# Tuning a minibinder against a histidine phosphatase family protein

The target is a histidine phosphatase family protein from Bacteroidota.

Target sequence: MKKLYLIRHAKSSWDDPSLDDFDRPLNGRGKRDAPFMAELLAARKFGPDALVSSPAKRAITTARHFADAFGVERSSIIQERGIYEASAGELLDIINDFTDDWQTVLFFGHNPAFTMLANLFTTSYIGNIPTCGIVGIELSVGRWRELERGGGRVVEFHFPKQHFPG

Starting binder: MPRDIERYPAFEAVAERIAELVGPEAPEEDIRRLADDFLRWRVERFGEAVLRANPFYDDDQIGSFYLARRDRYPSARIVLAALARR

Backbone model:
Amino acid sequence: MKKLYLIRHAKSSWDDPSLDDFDRPLNGRGKRDAPFMAELLAARKFGPDALVSSPAKRAITTARHFADAFGVERSSIIQERGIYEASAGELLDIINDFTDDWQTVLFFGHNPAFTMLANLFTTSYIGNIPTCGIVGIELSVGRWRELERGGGRVVEFHFPKQHFPG
Amino acid sequence: MPRDIERYPAFEAVAERIAELVGPEAPEEDIRRLADDFLRWRVERFGEAVLRANPFYDDDQIGSFYLARRDRYPSARIVLAALARR
């Protein structure tokens, strides 16, 4: 069974307004949350076949923390520029092109498209995927190219505030 | 695209969020124009259904939109300055 994890980048900094949005780094909260959430997911004891990320600094930096937690080389992360500012439909097109040799993929990107994409696969409406939130989707179809609305099911949703305080 | 986007609950939600970010000194006209620009882009990108939802708008979503388009939206400096102070 194929599995897709949507992971919104961790919280980013606004400290340097001269930076382009693409180049904004994680802030202090993001630097705490990314390794924590990565270890939380890695504790599920599975091996992802691919990490696919937006190349925006906040997203690729988040993905690197997940690579570390899963024992995957950072250099093996696939950077896909099309994720940056994509619509949900454009994200689905990217996912439809994944090789069927991959059974589990970690997919790193941005809102609002990630939240909208997650809602294609759930009957329990997700109002927002918070920064560094993780949505796990089990595919009900055999091939990535077959994934469309209703072709998968959200089976888990985790985010940093769920684990701090309370 | 609806001509009167301001009549939708989504518009007031975004305008309130921008007002919270930029503070009481920002002219109301600037806040409403920023909200209008943001929502029209979302409708163009995601369709008119976004106007009827009560979507959550966090600082990252609003800030990323204006920073990525700061040369296109001169008034975006107000939002970006507010984010830098946080």

All structures and binding effects here are predicted from computer models, not measured.

## Trial 1: D58H

Binder loop residue D58 forms a salt bridge with target R8. Is D58H predicted to bind more tightly than its parent, the starting design?

Result: No, far less tightly. The model cannot place the binder reliably, perhaps because mostly neutral histidine cannot replace the negative charge. D58 stays.

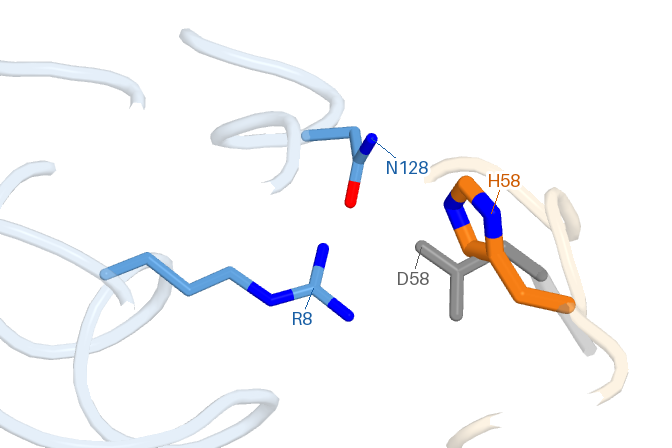
D58H near target R8 and N128, with the old side chain gray, the new one orange and target residues blue. Throughout, dashed lines are the polar contacts of just the one model drawn; only those that persist from model to model count as bonds in the text.

## Trial 2: P55D + D60E

Binder P55 makes no lasting contact, while D60, in helix 4, pairs with target R8 and R24 and hydrogen-bonds to H9 and S12. Is this pair likely to hurt binding?

Result: No, it should help, and the variant becomes the parent. D55 hydrogen-bonds to target Y125 and touches G127. E60 keeps the S12 and R24 links but loses the R8 bridge. Either change could explain the gain.

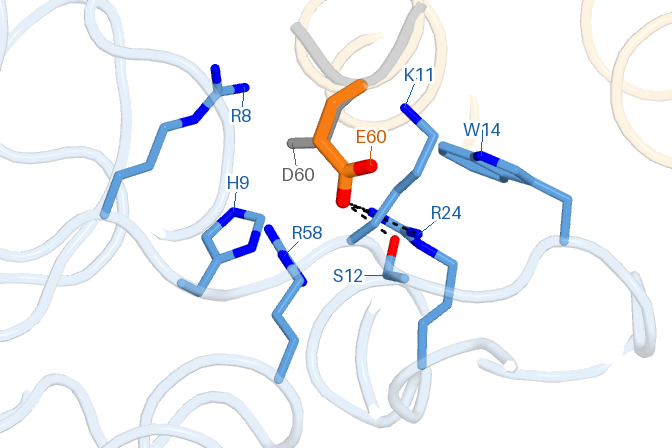
D60E among target R8, H9, S12 and R24.

## Trial 3: R70E

Binder R70 pairs with target D20 and hydrogen-bonds to the backbone of P17 and L19. Does R70E reduce predicted affinity?

Result: Yes, affinity seems to decrease, so R70 stays. Glutamate makes no stable contact, probably because D20 repels it.

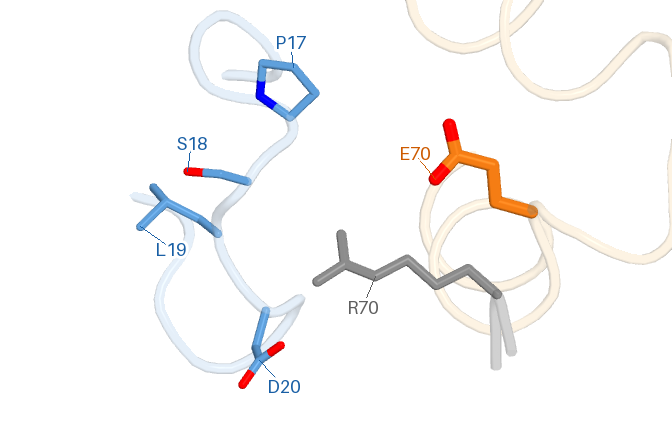
R70E beside target P17, L19 and D20.

## Trial 4: E60L

Binder E60 rests against target H9, hydrogen-bonds to S12 and pairs with R24. Does E60L match, exceed or fall short of the parent's predicted binding?

Result: It falls far short and is dropped. No reliable binding arrangement emerges, plausibly because leucine offers this polar pocket neither charge nor hydrogen bonds.

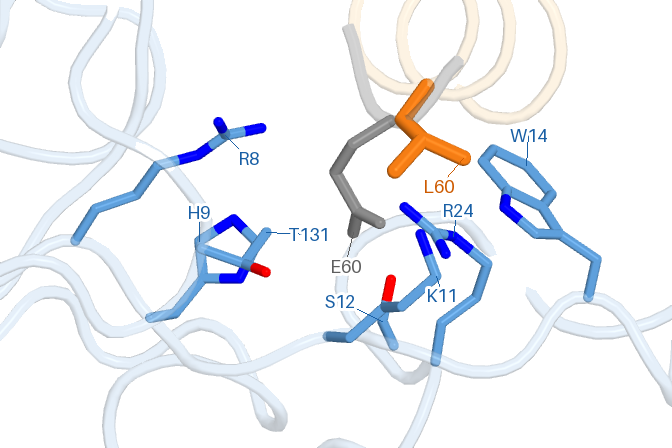
E60L among target H9, S12 and R24.

## Trial 5: E60T

Threonine now replaces the same binder glutamate, the partner of target S12 and R24. Is E60T predicted to bind more tightly or more loosely?

Result: Much more loosely, again with uncertain placement, so E60 stays. Threonine can hydrogen-bond but is short and neutral, suggesting that polarity alone is insufficient.

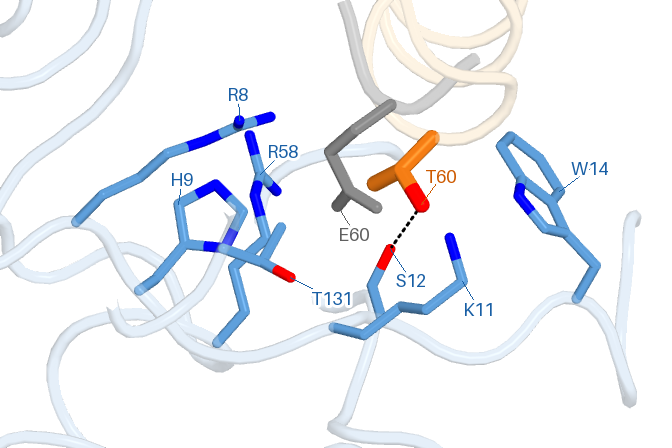
E60T near target R8, H9 and S12.

## Trial 6: F56V + A84H

Binder loop residue F56 lies against target P112, T115, M116, Y125 and G127, while A84, in helix 5, grazes W14. Does this variant bind more tightly in the model?

Result: Yes, and it becomes the parent. V56 forms a backbone-to-backbone hydrogen bond with target G127. H84 hydrogen-bonds to the backbone of target W14 and D15 and leans on P17. A smaller side chain may let the loop settle closer, but the two effects cannot be separated.

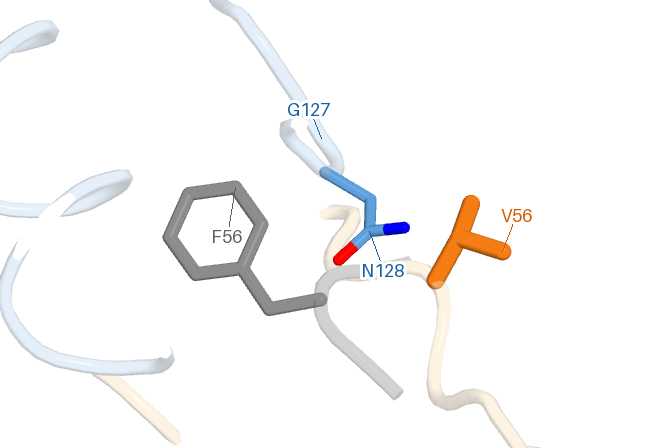
F56V near target G127 and N128, with the old binder overlaid on the new pose.

## Trial 7: Q61T

Binder Q61 touches target N111 and hydrogen-bonds to N128. Is Q61T likely to hurt the interaction?

Result: No, it probably stays about the same, and the parent is kept. Threonine only brushes target R8, N111 and P112. Glutamine's contacts may be dispensable, or offset by a new backbone hydrogen bond from binder N54 to target Y125.

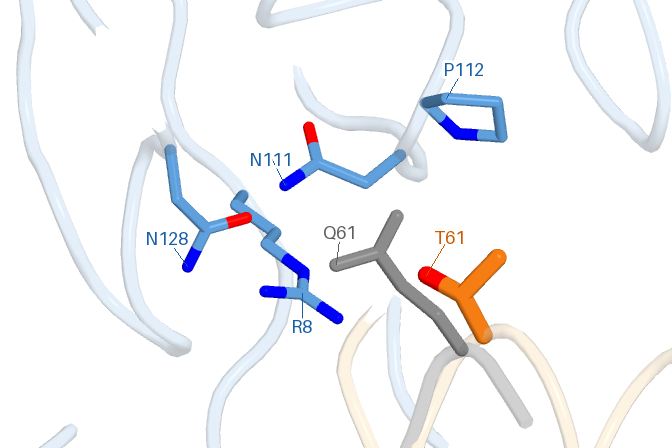
Q61T near target R8, N111, P112 and N128.

## Trial 8: R69S + H84F

Binder R69 pairs with target E85, and H84 hydrogen-bonds to the backbone of target W14 and D15. Do these changes reduce predicted affinity?

Result: Yes, it seems to decrease, and both are dropped. S69 loses the salt bridge, while F84 lies against target W14, D16 and P17 without hydrogen bonding. Either polar loss could be responsible.

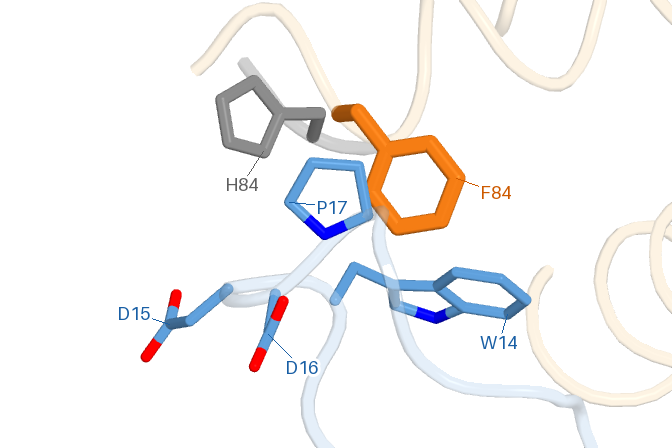
H84F beside target W14, D15, D16 and P17.

## Trial 9: E60A

In this parent, binder E60 pairs with target R24 and R58, hydrogen-bonds to S12 and touches R8, H9 and T131. Does E60A retain, exceed or fall short of its predicted binding?

Result: It falls far short, so E60 stays. Alanine scarcely reaches target R8 and W14, and nearby binder hydrogen bonds to G127 and N128 disappear. With every neutral substitute faring badly, the negative charge looks decisive.

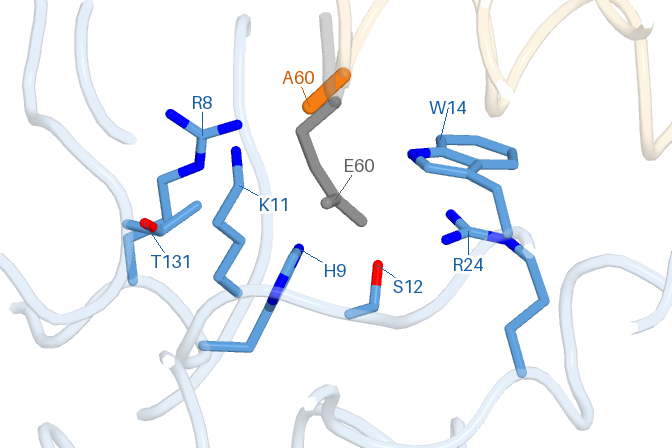
E60A among target R8, S12, W14 and R24.

## Trial 10: I78T + H84G

Binder I78, in helix 5, has no persistent target contact, while H84 holds the target's W14–P17 loop. Is this variant a tighter or looser binder in the model?

Result: Looser, so it is discarded. T78 also makes no lasting contact, and G84 only skims target W14. Losing histidine's hydrogen bonds is a plausible cause, though either change might also destabilize the helix.

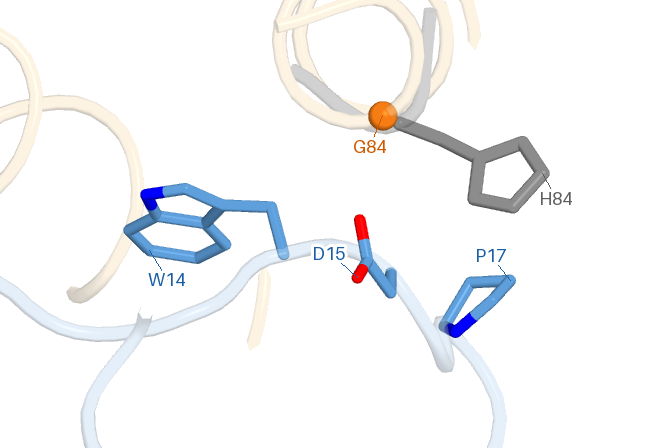
H84G beside target W14, D15 and P17.

## Trial 11: N54S + S64R

Binder N54 rests on target Y125, and S64, in helix 4, hydrogen-bonds to target D21 and R24. Is the variant predicted to bind more tightly?

Result: No, less tightly, and the parent stays. S54 loses its contact. R64 pairs with target D21 and E85 but sits near the positive R58. Repulsion there, or the binder loop's lost contacts, may outweigh the new salt bridges.

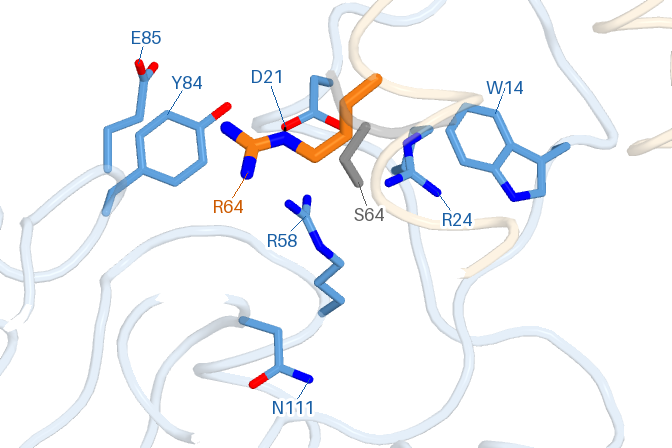
S64R among target D21, R24, R58 and E85.

## Trial 12: D58N

Binder D58 now pairs with target R8 and hydrogen-bonds to N128. Is D58N likely to hurt binding?

Result: Yes, probably severely, so D58 stays. Asparagine holds no stable contact, and the loop's hydrogen bonds to target Y125 and G127 vanish. Since it keeps aspartate's approximate shape, the missing charge is the likely cause.

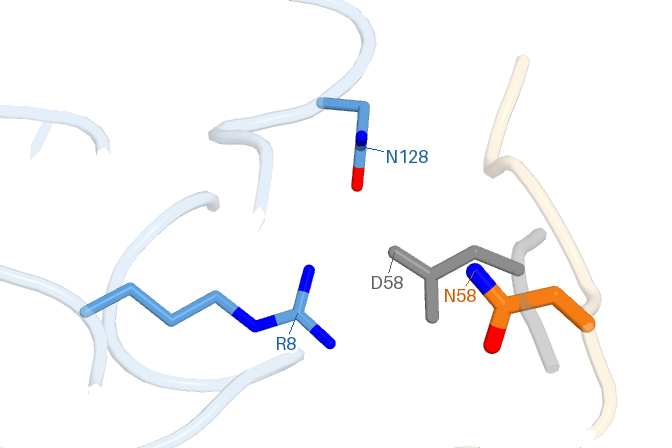
D58N near target R8 and N128.

## Trial 13: R70K

Binder R70 forms a salt bridge with target D20. Does R70K reduce predicted affinity?

Result: No, it seems about steady, and the parent is kept. Lysine only grazes D20. Given the loss with glutamate, a positive charge nearby may matter more than a close pairing.

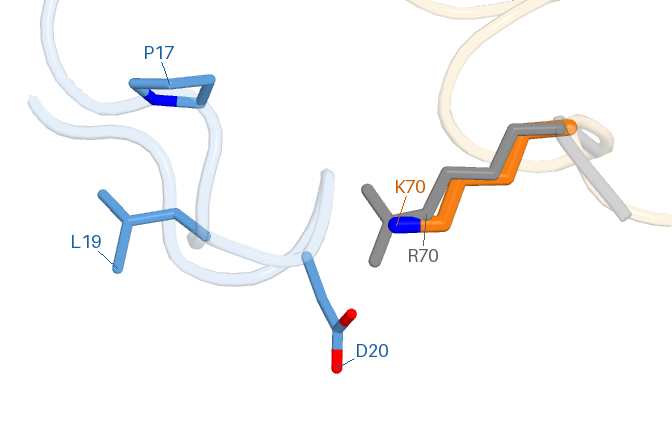
R70K beside target P17, L19 and D20.

## Trial 14: A53S + D58N

Binder loop residue A53 brushes target Y125, while D58 engages target R8 and N128. Does this variant match, exceed or fall short of the parent's predicted binding?

Result: It falls far short and is dropped. Neither new residue keeps a stable contact. D58N alone causes a similarly large loss, so this says little about serine.

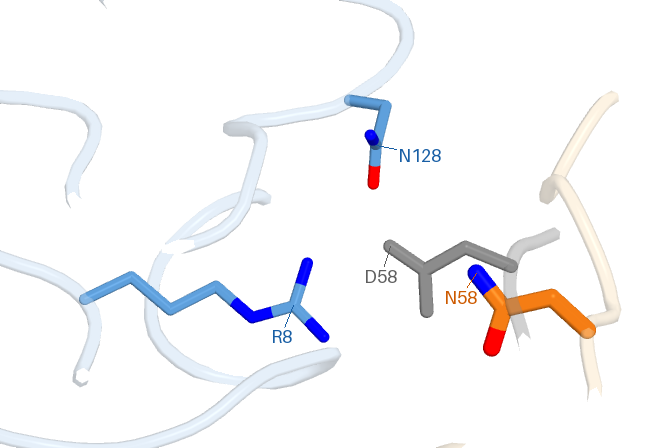
D58N near target R8 and N128.

## Trial 15: D55G + H84A

Binder D55 hydrogen-bonds to target Y125, and H84 to the backbone of target W14 and D15. Is tighter or looser binding expected?

Result: Looser, so both changes are dropped. G55 just reaches target G127, and A84 just reaches W14. Both lose their hydrogen bonds, so either may contribute.

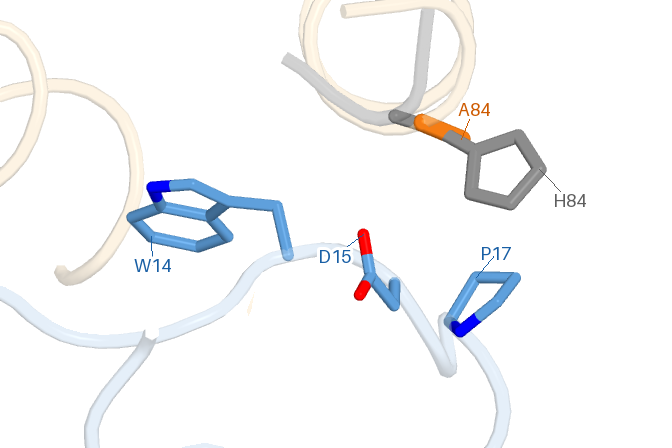
H84A beside target W14, D15 and P17.

## Trial 16: A53M

Binder A53 has only a glancing contact with target Y125. Is A53M predicted to bind more tightly than the parent?

Result: Yes, more tightly, and it becomes the parent. Methionine settles against target T115 and M116, and binder V50 also meets M116. The added nonpolar contact apparently outweighs the loop's lost hydrogen bonds to target Y125, G127 and N128.

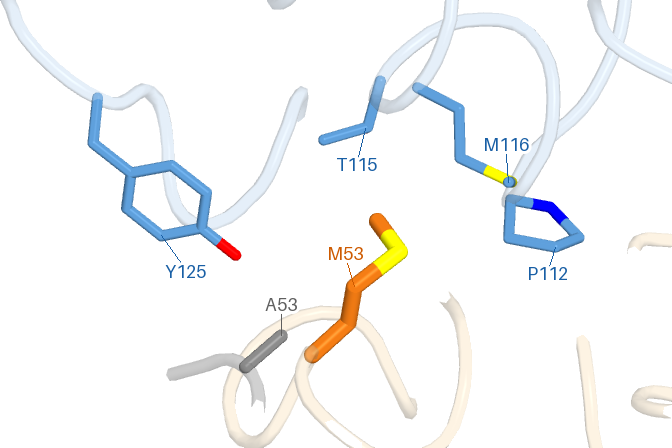
A53M near target P112, T115, M116 and Y125.

## The final design

The best design carries A53M + P55D + F56V + D60E + A84H. It has a confidently modelled interface and is predicted to bind far better than the start.

Final binder: MPRDIERYPAFEAVAERIAELVGPEAPEEDIRRLADDFLRWRVERFGEAVLRMNDVYDDEQIGSFYLARRDRYPSARIVLAALHRR

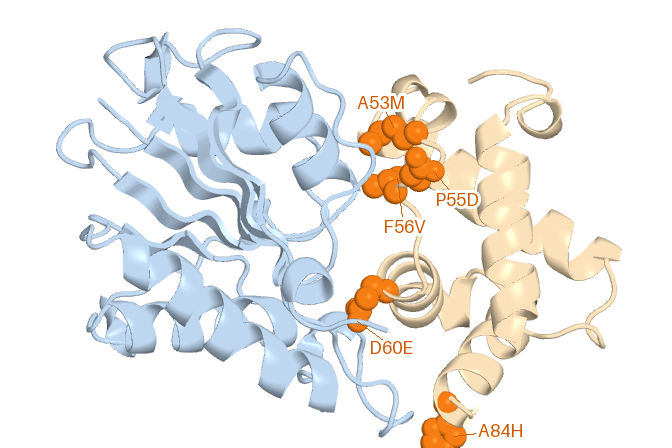
The final complex, with the target pale blue, the binder pale orange and changed side chains as orange spheres.

## What this target wants

Above all, the predictions favor acidic side chains at binder positions 58 and 60: aspartate facing target R8, and glutamate reaching S12 and R24. Every neutral replacement tried at either position brings a large predicted loss.

They also favor nonpolar cover for the target's P112, T115 and M116 patch, supplied by binder F46, V50, M53 and V56. Of the changes there that were kept, only A53M is tested alone. Binder L67 and L83, never varied, rest on target W14.

Binder position 70 prefers arginine or lysine near target D20, so avoid glutamate there. Binder R45 and R69 pair with target E90 and E85, though neither is tested in isolation. Position 61 tolerates threonine.

More tentatively, since the evidence comes from paired changes, the predictions favor histidine at binder position 84, aspartate at 55, and a small polar residue at 64 over an arginine close to target R58.